# Fitting a minibinder to a methylase domain

How can a small protein cover greasy side chains while also satisfying the backbone hydrogen bonds of a β-strand? That is the problem posed by this site on the Eco57I restriction-modification methylase domain-containing protein of Brachyspira hyodysenteriae.

Target sequence: MGERISSVIKKGGFDIIIGNPPYVKEYTDRESFENVKKGNLSKYYQGKMDLWYFFVCFGLDILKENGKLGFIAPNNWITNAGASILRNKVLTDSKILKYIDFGDFRVFLEAGIQTMVFILNKEKN

Starting binder sequence: MTEEEKEELLEKMVDILFKMAGLSEKSKKRFLKKMKKYLRETNSIPRVFFHDSKTNKPIFVRTVPDIFEELQ

Structure prediction before any mutation:
Amino acid sequence: MGERISSVIKKGGFDIIIGNPPYVKEYTDRESFENVKKGNLSKYYQGKMDLWYFFVCFGLDILKENGKLGFIAPNNWITNAGASILRNKVLTDSKILKYIDFGDFRVFLEAGIQTMVFILNKEKN
Amino acid sequence: MTEEEKEELLEKMVDILFKMAGLSEKSKKRFLKKMKKYLRETNSIPRVFFHDSKTNKPIFVRTVPDIFEELQ
């Protein structure tokens, strides 16, 4: 059976985190965010958030030094008021190695969600 | 962005990340096989994969409760 996350963290952390995390704005699912406020990730909560912000913050915590995180995610975290903790976390615990911002790419027509791909290296700054 | 386009990007990111992390082509191919199997068995759901080179067994996370359960 696969190991629990906690066991890998005790052994130094993960090498790679990769994916397309869930995009859930707080105003559409307040109950999920109430659970976050009661748990170990509450330090990353600030309101007006999207759920995937926690995947980045948590991912950086569980990566080993020089581990890599690569996500497909909305690009609005660059300017969103609810993403200031996320931005600070990225700046203090990582460097952005690569990104591709798809901008205003409306040919997909899915609620106008503008996406990017970014790759982070876990490192203290 | 379509689900097919997201899957293609995920595969390209795996190639880049394994090279950047200095992980072998064998481990990358094993990871890709498992990731593709998982994506094929689920229909569209956002997915995050954690890789540990010591075990070579990815952990798949679909929702926030899975993450919070692991922390409690």

The 72-residue binder pairs its first strand with target residues Asp15 to Asn20, while its first and third helices cover neighbouring hydrophobic surfaces. All structures and outcomes here come from computation, with nothing measured in a laboratory. Each mutant is made from, and compared with, the best design so far, called the incumbent.

## Met13Val and Leu23Ala

What happens when Met13Val, in the binder's first helix, accompanies the loop change Leu23Ala?

Result: The pair is predicted to diminish binding greatly and is dropped. Met13 lies against target Ile18, Gly70, Phe71, Ile72 and Val117, and Leu23 against target Ile16. The mutant cannot be placed reliably, so its contacts are unknown. Shrinking both side chains may leave gaps, but neither change can be blamed alone.

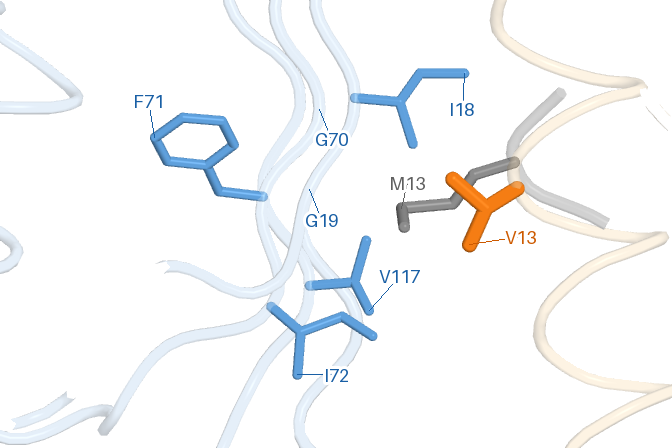
Met13Val near target Ile18, Ile72 and Val117, with the old side chain gray, the new one orange and target residues blue. Each close-up shows one of several predicted models, with close polar atoms joined by dashes; the text follows the consensus of the predictions, so the two can differ.

## Leu23Ile

How does the binder's loop respond to Leu23Ile?

Result: Predicted binding is essentially unchanged, and the incumbent stays. Isoleucine touches target Ile16 as leucine does, although binder Ala21 loses its contact there. A hydrophobic side chain of equal size seems to serve equally well.

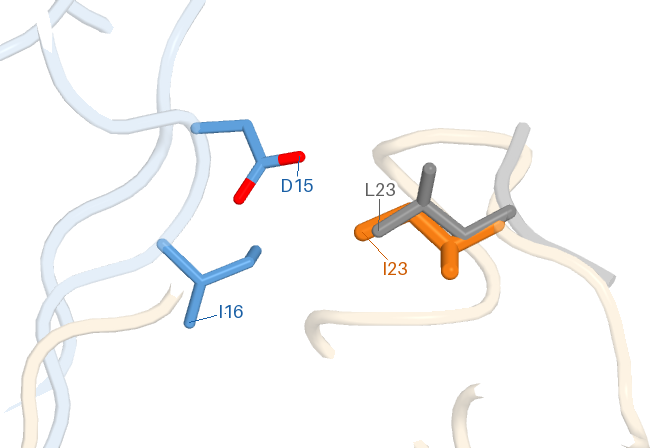
Leu23Ile beside target Asp15 and Ile16.

## Phe68Leu

What does Phe68Leu do in the binder's third helix?

Result: It is predicted to boost binding, and the mutant becomes the incumbent. Phenylalanine meets target Val36 and Leu41, whereas leucine meets Asn35 and Leu41. Nearby, binder Val64 gains target Ser32 and Phe54, and binder Pro65 gains target Glu31. The smaller side chain may let the helix settle more snugly.

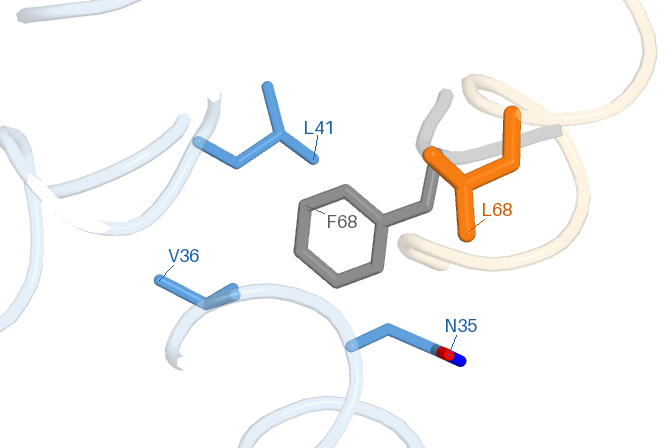
Phe68Leu with target Asn35, Val36 and Leu41.

## Leu17Ile and Phe49Trp

How does the binder fare with Leu17Ile in its first helix and Phe49Trp in its first strand?

Result: Together they are predicted to diminish binding, so neither is kept. Isoleucine retains leucine's contacts with target Ile16, Ile18, Lys68 and Ile119. Tryptophan preserves the packing and backbone pairing with target Ile18 and adds Gly19. Elsewhere, binder Lys54 loses its hydrogen bond to target Lys11, but the contacts identify no clear cause.

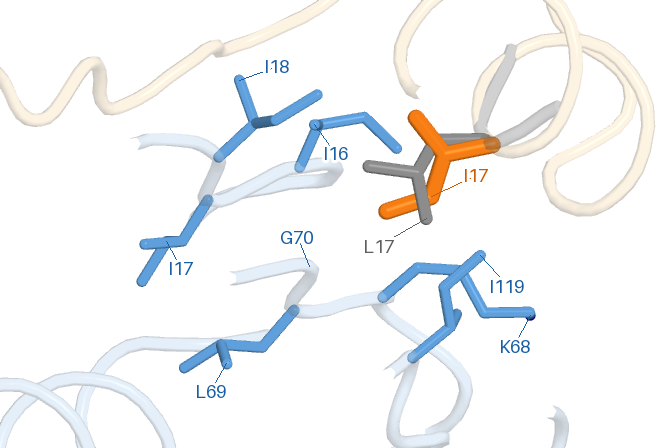
Leu17Ile among target Ile16, Ile18, Lys68 and Ile119.

## Leu17Val

What follows from Leu17Val alone?

Result: The prediction is diminished binding, and Leu17 remains. Valine reaches the same target residues as leucine, but binder Phe31 and Phe49 no longer rest on target Ile18. Valine and isoleucine both branch next to the backbone, which suits helices less well and may unsettle the surrounding packing.

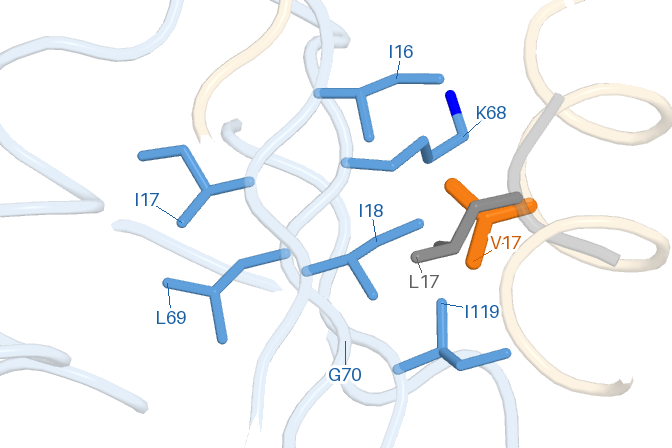
Leu17Val facing target Ile16, Ile18, Lys68 and Ile119.

## Asp52Val and Glu70Tyr

What if the binder takes Asp52Val in a loop and Glu70Tyr in its third helix?

Result: This combination is predicted to diminish binding sharply and is discarded. Valine keeps aspartate's contacts with target Val8 and Phe14 while removing a negative charge near target Glu3 and Asp15. Tyrosine still touches target Ile5, but the backbone hydrogen bond there disappears. The binder also shifts, and its Leu9 leaves target Ile72 and Phe102. These losses may outweigh any relief of repulsion, with either change possibly responsible.

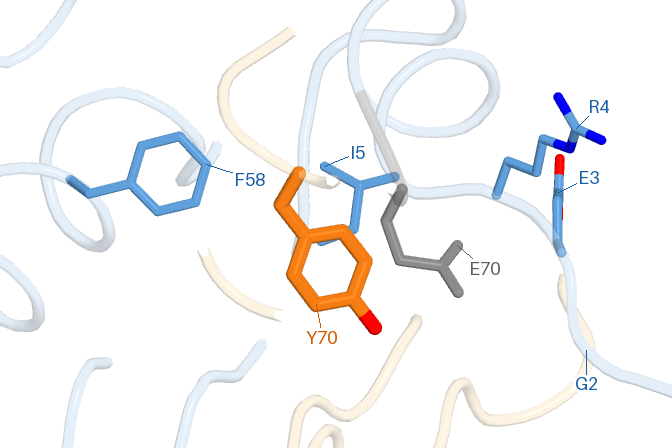
Glu70Tyr near target Arg4, Ile5 and Phe58.

## Ile67Val

Does Ile67Val, in the binder's third helix, make a difference?

Result: Predicted binding holds about level, so Ile67 stays. Both side chains contact target Phe54, Phe55 and Phe58, suggesting that this aromatic patch does not need isoleucine's extra carbon.

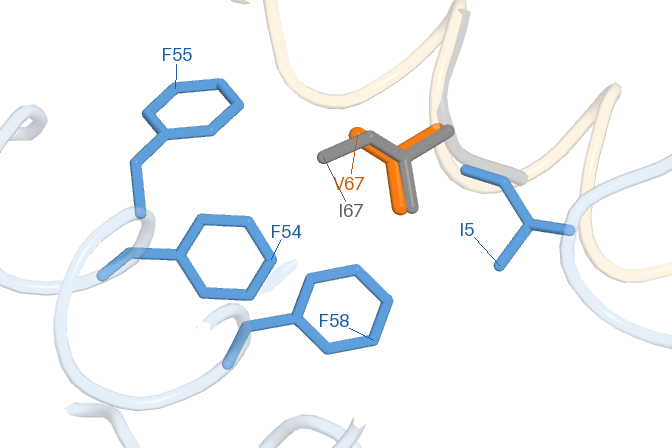
Ile67Val against target Phe54, Phe55 and Phe58.

## His51Tyr and Glu70Gln

What comes of combining His51Tyr in the binder's first strand with Glu70Gln in its third helix?

Result: The pair is predicted to boost binding, and both changes enter the incumbent. Like histidine, tyrosine pairs its backbone with target Asp15 and Ile16 and leans on Ile16. Glutamine still touches and hydrogen-bonds to target Ile5, and adds backbone hydrogen bonding with Ser6. Firmer anchoring of the helix or better cover of Ile16 could explain the gain, but the contributions cannot be separated.

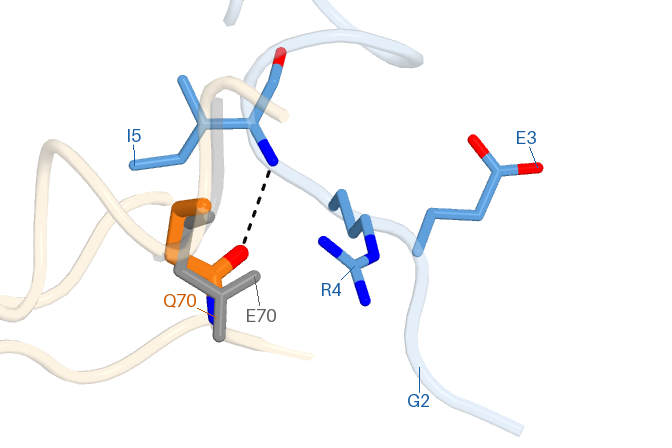
Glu70Gln beside target Glu3, Arg4 and Ile5.

## Lys54Glu

What is the effect of reversing a binder loop charge with Lys54Glu?

Result: Little changes in predicted binding, and the incumbent stands. Either side chain only grazes target Lys11, probably too loosely for its charge to matter.

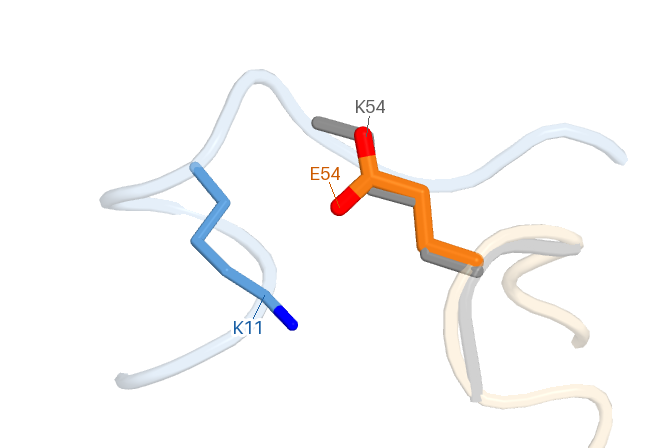
Lys54Glu near target Lys11.

## Phe50Val

How does Phe50Val play out in the binder's first strand?

Result: Binding is predicted to diminish greatly, so Phe50 is retained. Its ring spans target Ile5, Phe14, Ile17 and Ile62, while valine reaches only Phe14 and Ile17. The shorter side chain probably leaves this hydrophobic pocket partly empty.

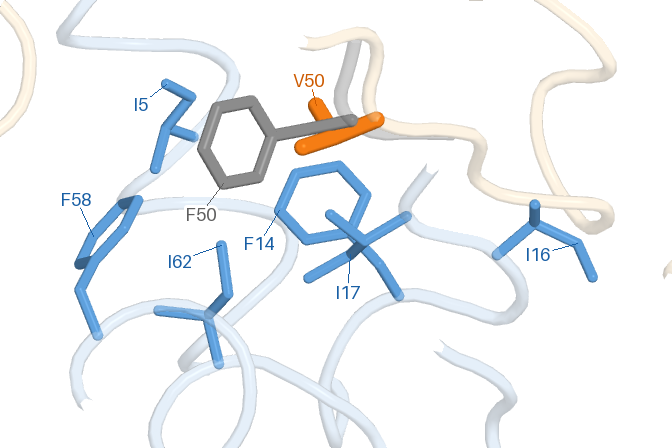
Phe50Val among target Ile5, Phe14, Ile17 and Ile62.

## Met13Leu

What does Met13Leu do in the binder's first helix?

Result: Predicted binding stays about the same, and the incumbent keeps methionine. Leucine holds on to target Ile18 and Val117, trading Gly70, Phe71 and Ile72 for Ile119. A similarly sized aliphatic side chain apparently offers comparable packing.

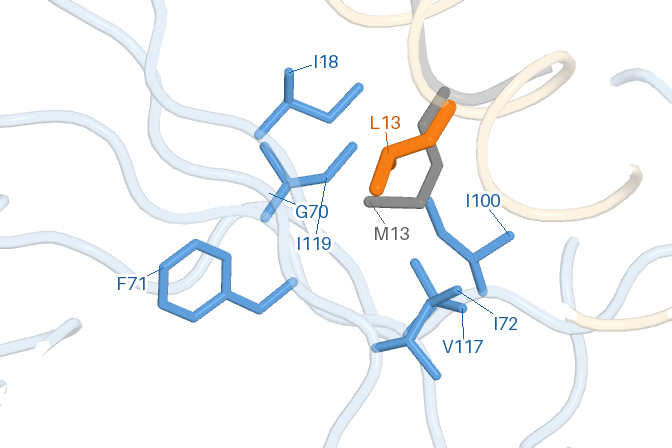
Met13Leu with target Ile18, Val117 and Ile119.

## Val14Phe

How does Val14Phe fare, one position along the same helix?

Result: This change is predicted to diminish binding and is set aside. Valine and phenylalanine both touch only target Ile18. The ring adds bulk without finding another partner, though the contacts do not explain the decline.

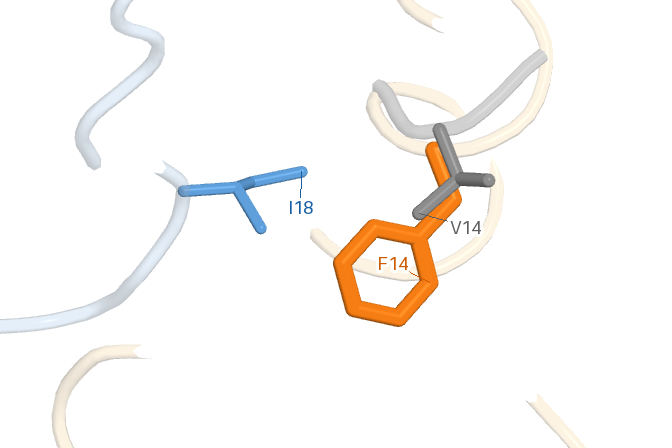
Val14Phe beside target Ile18.

## Met13Phe and Tyr51Thr

What happens with Met13Phe in the binder's first helix and Tyr51Thr in its first strand?

Result: Greatly diminished binding is predicted, and the incumbent remains. Phenylalanine keeps target Ile18, Gly70 and Val117 but loses Phe71 and Ile72. Threonine gives up tyrosine's backbone pairing and merely brushes target Phe14 and Asp15. Binder Leu9 and Leu10 also lose contacts, so disturbance of both helix and strand may contribute.

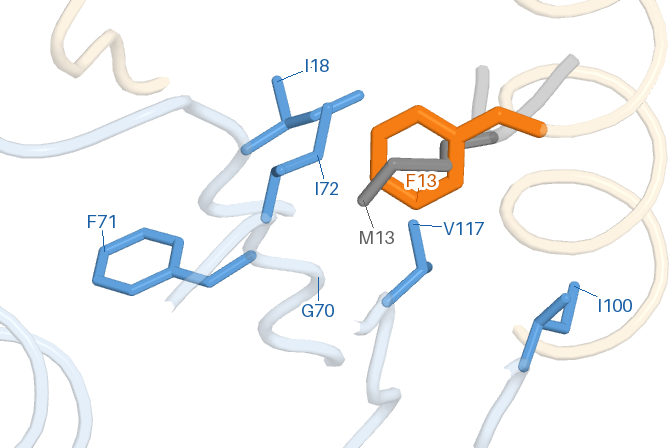
Met13Phe near target Ile18, Gly70 and Val117.

## Met13Tyr and Lys57Asn

And if Met13Tyr comes with the binder loop change Lys57Asn?

Result: These changes are predicted to diminish binding and are not carried forward. Tyrosine rests on target Ile18, Gly70 and Val117 and hydrogen-bonds to the backbone of Gly70 and Phe71, but loses methionine's packing against Phe71 and Ile72. Asparagine skims target Gly2, where lysine has no steady partner. The new bonds may not repay the lost packing, although tyrosine's effect is not isolated.

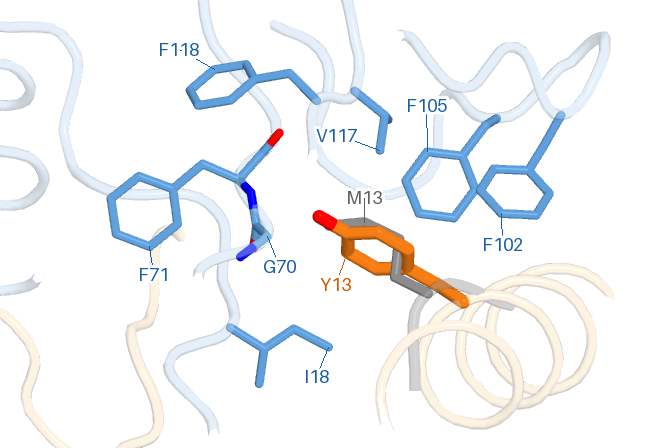
Met13Tyr with target Ile18, Gly70, Phe71 and Val117.

## Pro46Asn

What does Pro46Asn do in the loop before the binder's first strand?

Result: A boost in binding is predicted, making this mutant the incumbent. Proline rests against target Pro22, whereas asparagine hydrogen-bonds to target Asn20, plausibly securing the end of the paired strands. Binder Lys6 also gains contact with target Ile72.

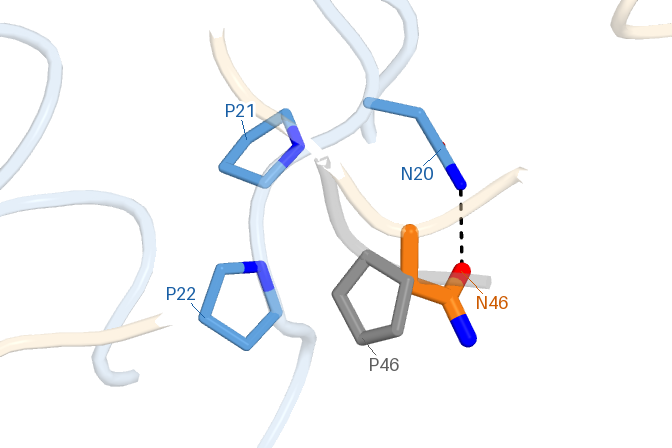
Pro46Asn beside target Asn20, Pro21 and Pro22.

## Tyr51Lys

How does the binder's first strand respond to Tyr51Lys?

Result: The change is predicted to diminish binding severely, and tyrosine stays. Lysine preserves the backbone pairing with target Asp15 and Ile16 and still touches Ile16, so its own contacts do not explain the drop. Binder Leu23 does lose target Ile16, hinting that a ring at position 51 supports neighbouring packing.

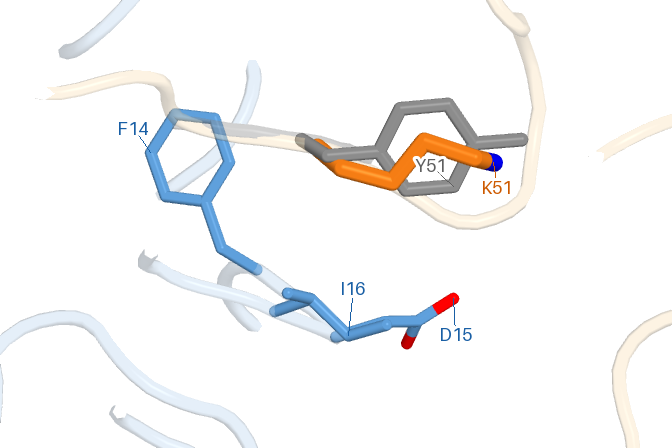
Tyr51Lys near target Phe14, Asp15 and Ile16.

## The final design

The best design carries Pro46Asn, His51Tyr, Phe68Leu and Glu70Gln, which together are predicted to boost binding greatly over the start.

Final sequence: MTEEEKEELLEKMVDILFKMAGLSEKSKKRFLKKMKKYLRETNSINRVFFYDSKTNKPIFVRTVPDILEQLQ

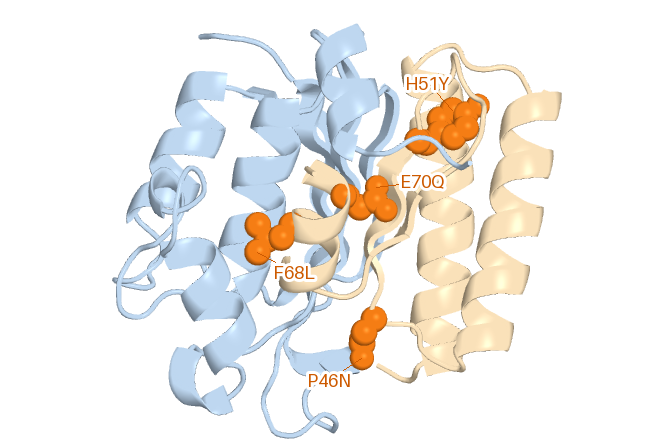
The final complex, with the target pale blue, the binder pale orange and side chains that differ from the start as orange spheres.

## What this target wants

The predictions favor a binder strand paired along target Asp15 to Asn20, with a large hydrophobic residue, Phe50, filling the adjacent pocket. They favor a ring such as tyrosine at binder position 51 and a hydrogen-bonding asparagine at 46.

In the binder's first helix, they favor methionine or leucine at 13, compact valine at 14 and leucine at 17, all covering target Ile18. In the third helix, isoleucine or valine suits 67, and leucine is preferred to phenylalanine at 68. Glutamine at 70 is supported only in company with Tyr51.

The predictions argue against valine at binder positions 17 or 50, phenylalanine at 14 and lysine at 51. Valine or aromatic residues at 13, threonine at 51 and tyrosine at 70 also look unfavorable, though that evidence comes only from paired changes.